Shaping a minibinder for an Exported protein-related target

The surface our binder covers has two parts: a largely hydrophobic face, built from a helix and a neighboring aromatic loop, and a polar pocket lined by serines, a threonine and backbone groups. It belongs to a protein annotated as Exported protein-related, of which we may be seeing a single domain.

Here is the target: MISAKPVKISSNLIRFFSTNKEKILIVFHSRSGNTKKIAQEIQNKFKKEFETDLEEIKTEKRYSKLGIIFAAGKDAMTKKLTNIAPPQKDVSQYSTVVVGTPIWAWTITPAVRTYLESQKKKFKKTAFFCTFGSSGDQGTFQEMKKILNLDPISTLPITRKELRNKSYEQKMEKFIEKIKLNLEKK

And here is the starting binder, 63 residues long: DPELEDFARHLRRNVPGEPLIRRELHSLFVIAMGLAKTPEDRALAVRRFRAAAEDPSLFAPSD

Predicted starting complex, target first:
Amino acid sequence: MISAKPVKISSNLIRFFSTNKEKILIVFHSRSGNTKKIAQEIQNKFKKEFETDLEEIKTEKRYSKLGIIFAAGKDAMTKKLTNIAPPQKDVSQYSTVVVGTPIWAWTITPAVRTYLESQKKKFKKTAFFCTFGSSGDQGTFQEMKKILNLDPISTLPITRKELRNKSYEQKMEKFIEKIKLNLEKK
Amino acid sequence: DPELEDFARHLRRNVPGEPLIRRELHSLFVIAMGLAKTPEDRALAVRRFRAAAEDPSLFAPSD
């Protein structure tokens, strides 16, 4: 009786195509660097196993000191779009796009809104992270889900306090693991 | 509008001497109340803006 030894070549071939298709883009907006730091840490954890690219959403809009508090909040609250640099990474080449935003007035920034609205038809799988003071993370993730019409694999809310105290590592590891498990399942 | 007048009083109490900040926060509150679609959304807006009047850094972006 011939033991059913599966053809090793077909098993390896399936794994080869799966890993080649599993590219991750991490895209984010950051004004003062907090969200950028988190995006870079997420990239570093993924690139051990996956082809992983990073892109910052660039905008020319600048706010004065009072403007960053009030005009930025108004623009975010009223769902305003803004002029952003053309994306350098083609979203359609990635199986998973991780989107990061700071929270302005309890929602996504105008830069992130503009990016999502212009690229949404190219998204396959997604996950979200945010940096914020103390509230607004769940409403922000709901807005991102609504724009993309996609359920995120996982979400990672990080408060300013957690950034200062570096107490977000366990949440980040769970976020990364959930995305990896999704990418590895058939 | 009683909610708007109540918030204006709250601003005068918590942000004395800063009429420009009070005006800007009140204007943003009016916008938030107009965008609210449910009583829960309105209550959330009231809570958020009252907290922001007591500590405007809560409205400021963390990034």

The binder's second and third helices lie against the target's Phe70, Lys74, Met77 and Trp106, while its tail runs into the pocket around target residues Ser30 to Thr35. Every complex we look at is a model, and every binding outcome is a prediction drawn from it, with nothing measured. We build each variant on the current lead, the best design so far, and compare the two.

Variant 1. We begin in the binder's second helix, with lysine in place of Ile21 and proline in place of Glu24. Both original residues rest on the target's Phe70. Compared with the starting design, the pair produces looser predicted binding, so we leave it behind. Pro24 still meets Phe70, but Lys21 finds no lasting partner. Lost hydrophobic cover could be responsible, as could a proline straining the helix.

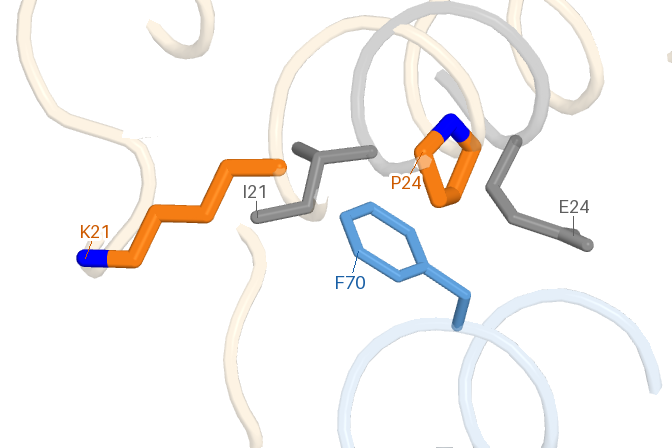
Binder substitutions Ile21 to lysine and Glu24 to proline beside Phe70, with old side chains gray, new ones orange and target residues blue. In every panel, a dashed line is a polar contact in that particular model; the text goes by what most predictions agree on, which may be fewer bonds.

Variant 2. Next come glutamine in place of Leu25 and glutamate in place of Leu28. Both leucines touch the target's Phe70, and Leu28 also reaches Lys74. These substitutions are predicted to weaken binding greatly. The model cannot place the binder reliably, so we have no new contacts to read. Polar groups are probably poor replacements for leucine against an aromatic ring.

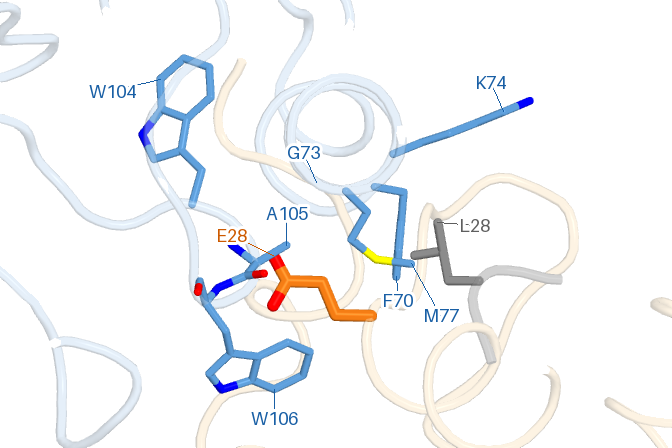
Glutamate in place of binder Leu28, overlaid on the earlier pose, near target Phe70, Lys74 and Met77.

Variant 3. In the tail, we put tyrosine in place of Phe59 and arginine in place of Ser62. Phe59 nestles among the target's Ile69, Phe70, Gly73, Ala105 and Trp106; Ser62 hydrogen-bonds to its Asn34 and Phe132. Binding is expected to decrease relative to the current lead. Tyr59 keeps all those neighbors except Phe70. Arg62 makes backbone hydrogen bonds to target Arg31 and Ser32 instead, but sits close to Arg160, where like charges may repel.

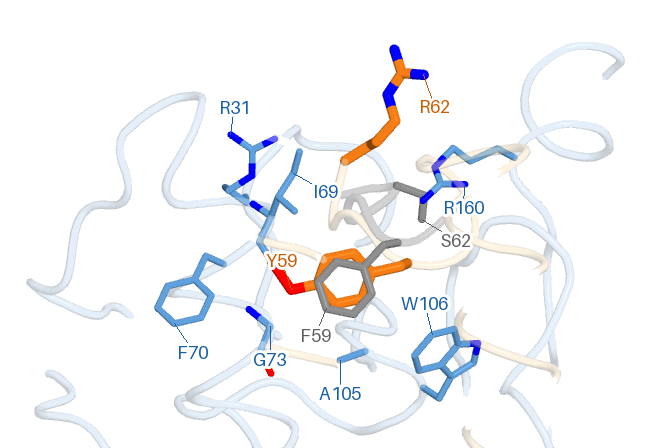
Tyrosine at binder position 59 and arginine at 62, with target Ile69, Phe70, Trp106 and Arg160.

Variant 4. Now take methionine in place of Arg48, which leans on the target's Trp106 from the third helix, and tryptophan in place of Pro61, which touches target Ile68 and Trp104. Carrying both, the binder is severely impaired in predicted binding. No dependable pose emerges. Arginine can lie favorably against an aromatic ring, and proline stiffens a tail, so either loss could matter.

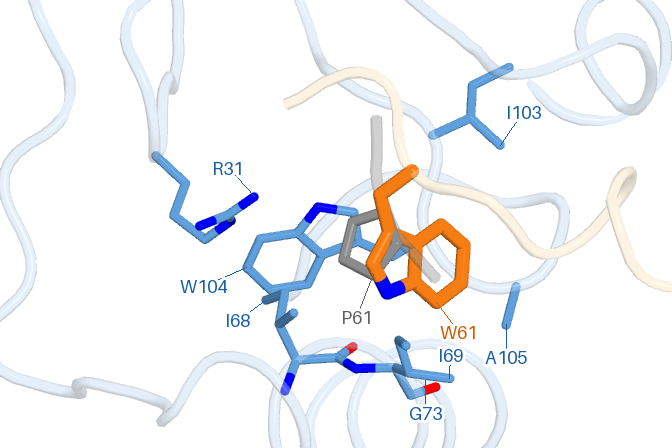
Tryptophan in place of binder Pro61, near target Ile68, Ile69 and Trp104.

Variant 5. Here we have aspartate in place of Phe59 and glutamine in place of Asp63. Phe59 occupies the hydrophobic face. Asp63, the binder's last residue, hydrogen-bonds to the target's Ser30, Ser32 and Thr35 and to the surrounding loop backbone. The pair produces far looser predicted binding than the current lead, and the binder's position becomes uncertain. Plausibly, we have put a charge where it is costly and removed one where it is useful.

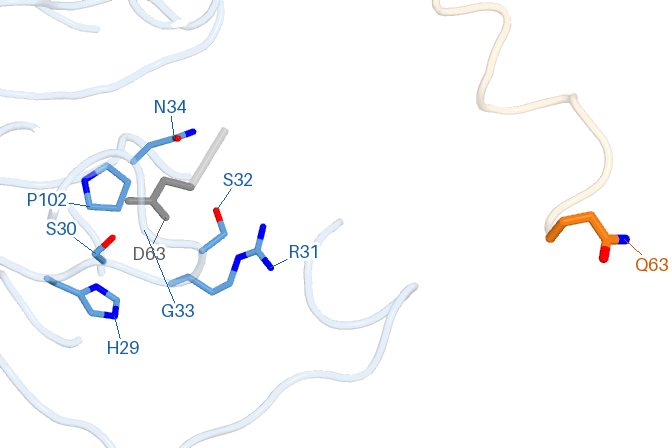
Glutamine in place of binder Asp63, overlaid on the earlier pose, with target Ser30, Ser32 and Asn34.

Variant 6. We try isoleucine in place of Leu35, which only grazes the target's Met77, and tryptophan in place of Arg48, the neighbor of target Trp106. Together they sharply weaken modeled binding. Without a trustworthy complex we can only speculate, but a second large ring may not fit where the flexible arginine does.

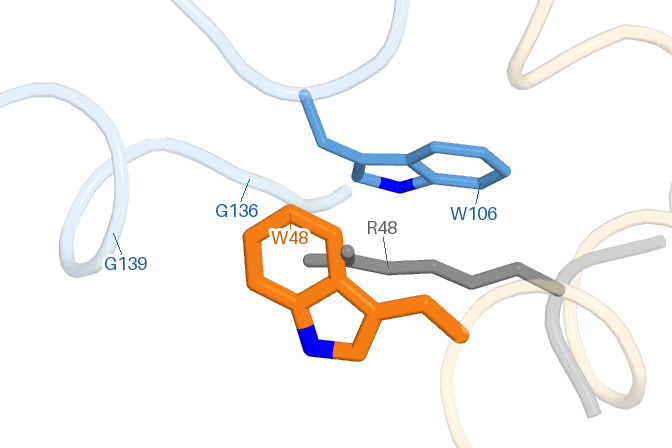
Tryptophan in place of binder Arg48, beside target Trp106 and Gly136.

Variant 7. This one has tyrosine in place of Arg48 and tryptophan in place of Asp63, changing the partners of both the target's Trp106 and its polar pocket. Binding is expected to fall steeply from the current lead. The model settles on no convincing arrangement. Tryptophan seems ill suited to a pocket that offers hydrogen bonds to a small carboxylate, though the tyrosine may contribute too.

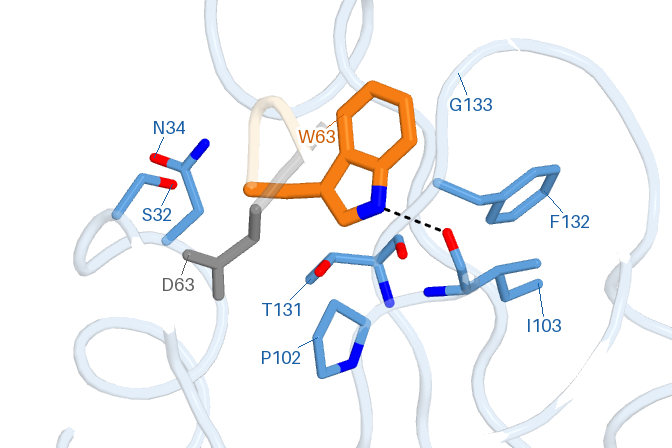
Tryptophan in place of binder Asp63, with target Ser32, Asn34 and Phe132.

Variant 8. Consider isoleucine in place of Leu25, on the target's Phe70, and glutamate in place of Pro61, beside its Ile68 and Trp104. With these, the binder is impaired in predicted binding. Ile25 still touches Phe70, and Glu61 gains a salt bridge to target Arg160 and a hydrogen bond to the Gly133 backbone. But the proline's packing is gone, and binder Ile21 leaves Phe70. The polar gains apparently do not cover the losses.

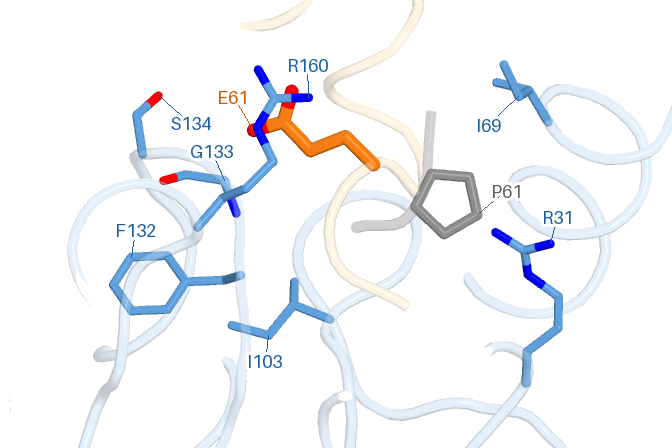
Glutamate in place of binder Pro61, with target Gly133 and Arg160.

Variant 9. In the third helix, we combine methionine in place of Arg48 with leucine in place of Phe49. Both originals contact the target's Trp106, and Phe49 also meets Met77. This produces much looser predicted binding than the current lead, with no credible docking. Removing two flat groups at once may leave Trp106 poorly supported.

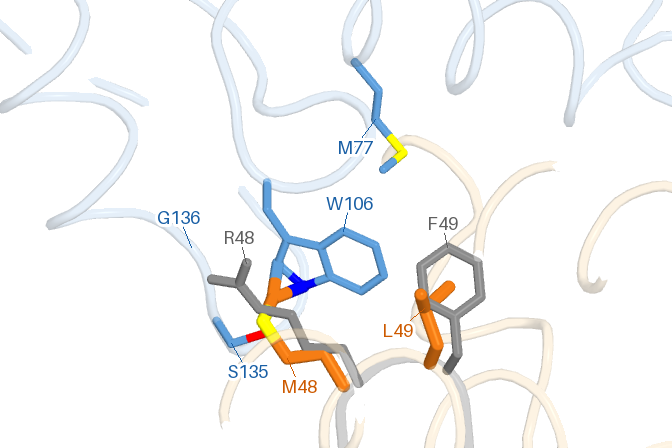
Methionine at binder position 48 and leucine at 49, near target Met77 and Trp106.

Variant 10. Next, valine in place of Leu25 and tyrosine in place of Arg48 alter the contacts with the target's Phe70 and Trp106, respectively. The substitutions are predicted to weaken binding greatly. Val25 stays on Phe70, while Tyr48 reaches target Gly73, Met77, Ala105 and Trp106 and hydrogen-bonds to the Ile69 backbone. Meanwhile binder Ile21 and Glu24 lose Phe70, and Ile31 loses Met77. The binder seems to shift, accommodating the tyrosine at the expense of its second helix.

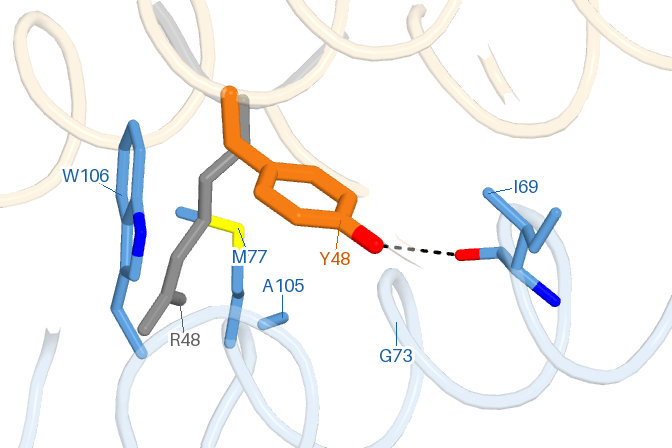
Tyrosine in place of binder Arg48, with the old binder overlaid on the new pose, near target Ile69, Met77 and Trp106.

Variant 11. Now we put tryptophan in place of Leu25, against the target's Phe70, and arginine in place of Leu58, which only brushes target Ser134. Binding is expected to increase, and this becomes the current lead. Trp25 lies on Phe70, perhaps covering it more fully. The backbone of Arg58 hydrogen-bonds to target Trp106, and that of binder Phe59 to target Ala105. Binder Ala52 and Ala60 also gain packing, although Phe59 leaves Phe70 and Ser62 loses its earlier hydrogen bonds. We cannot divide the credit between the substitutions.

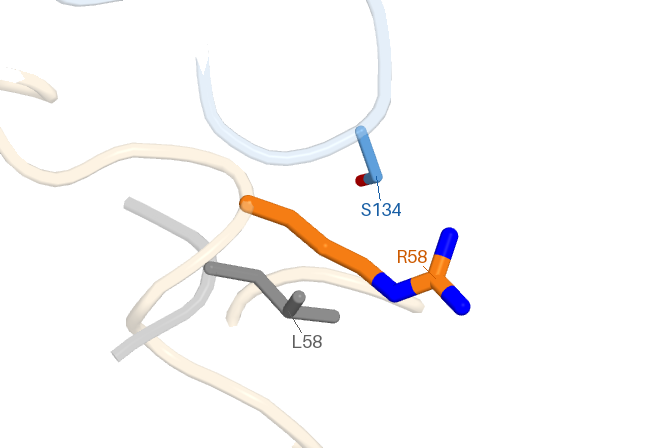
Arginine in place of binder Leu58, near target Ser134.

Variant 12. On that background come methionine in place of Leu35, at the fringe of the target's Met77 and Thr78, and isoleucine in place of Glu54, which has no regular target partner. Carrying these, the binder is improved in predicted binding, so both stay in the current lead. Met35 settles against Thr78, possibly helped by its longer reach. Ile54 remains out of steady contact, leaving any contribution from it unexplained.

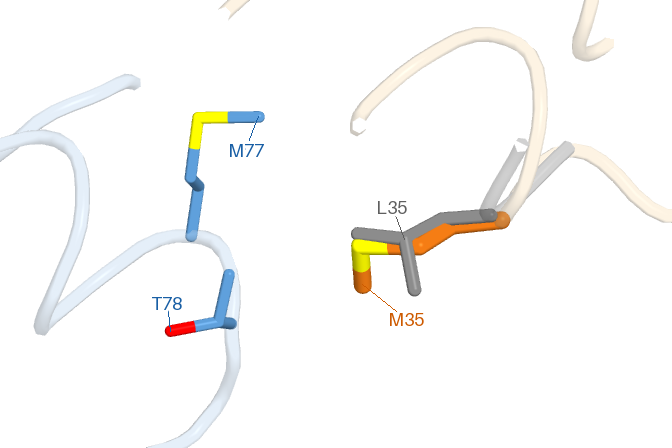
Methionine in place of binder Leu35, beside target Met77 and Thr78.

Variant 13. We turn to valine in place of Ile21, on the target's Phe70, and leucine in place of Ser62, which by now hydrogen-bonds to target Ile103, Thr131 and Arg160. The pair produces looser predicted binding than the current lead. Val21 scarcely reaches Phe70, and Leu62 merely rests against Arg160. Both the shorter reach and the missing hydrogen bonds are likely costs.

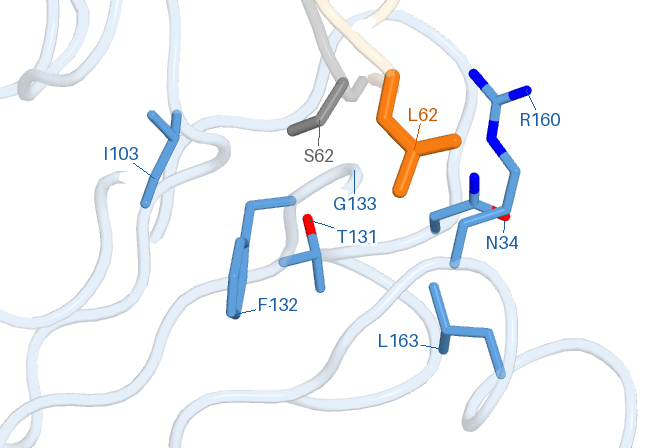
Leucine in place of binder Ser62, with target Ile103, Thr131 and Arg160.

Variant 14. Take methionine in place of Arg58, whose backbone bonds to the target's Trp106, and phenylalanine in place of Asp63, in the polar pocket. These substitutions weaken modeled binding. Met58 preserves the backbone bond, which evidently does not require arginine. Phe63 moves over to target Thr131, Phe132, Arg160 and Leu163, so the abandoned pocket is the likelier explanation.

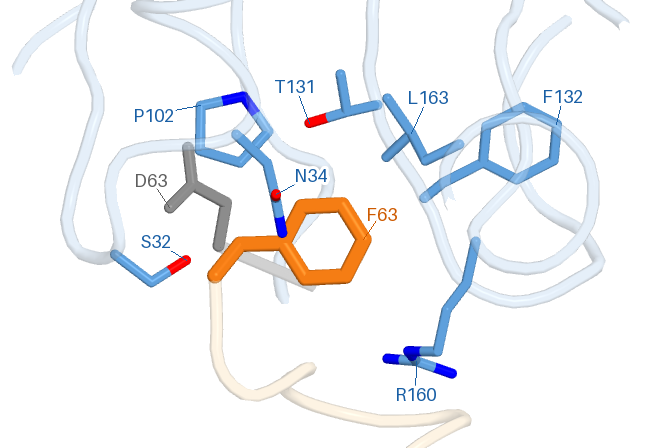
Phenylalanine in place of binder Asp63, with target Ser32, Phe132, Arg160 and Leu163.

Variant 15. Here we pair methionine in place of Ile31, which touches the target's Met77, with leucine in place of Asp63, the pocket's hydrogen-bonding partner. Binding is expected to decrease relative to the current lead. Met31 keeps Met77 and adds target Lys74, but Leu63 ends up on target Ile68 and Ile69, and binder Ser62 loses its bonds to target Ile103. Leucine resembles aspartate in shape, which suggests that the pocket needs the carboxylate's chemistry.

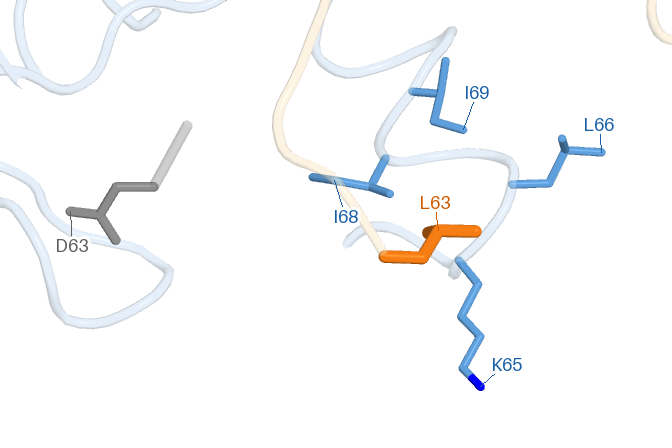
Leucine in place of binder Asp63, with the old binder overlaid on the new pose, near target Ile68 and Ile69.

Our best design is therefore variant 12, carrying Trp25, Met35, Ile54 and Arg58. It is predicted to bind far better than the starting design, and its interface is modeled with confidence.

Its sequence is: DPELEDFARHLRRNVPGEPLIRREWHSLFVIAMGMAKTPEDRALAVRRFRAAAIDPSRFAPSD

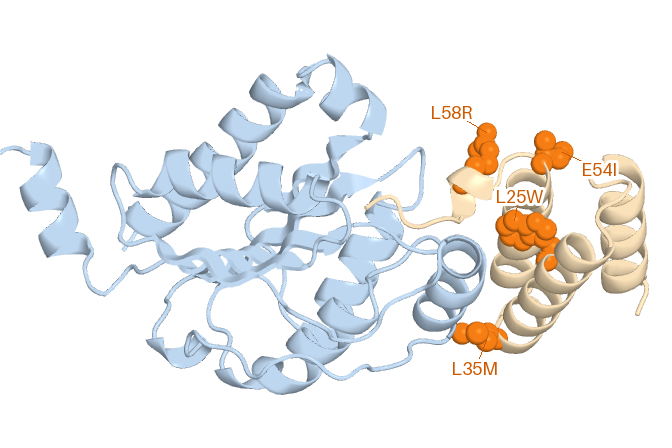
The final complex, with the target pale blue, the binder pale orange and side chains that differ from the start as orange spheres.

So what does this target want? Since substitutions always come in pairs, each preference is an inference. The predictions favor generous hydrophobic cover for the target's Phe70, from binder Ile21, Trp25 and Leu28, with Ile31 and Met35 continuing along target Met77 and Thr78. Around target Trp106, they favor the binder's Arg48 and the aromatic rings of Phe49 and Phe59. In the tail, they favor backbone hydrogen bonds at 58 and 59, proline at 61, a small polar serine at 62 and aspartate at 63 to fill the pocket.

They argue against polar or shorter side chains on the target's Phe70, positive charge beside its Arg160, and trading the binder's Arg48 or Asp63 for neutral residues. And they caution us to weigh any new salt bridge or packing contact against what it displaces.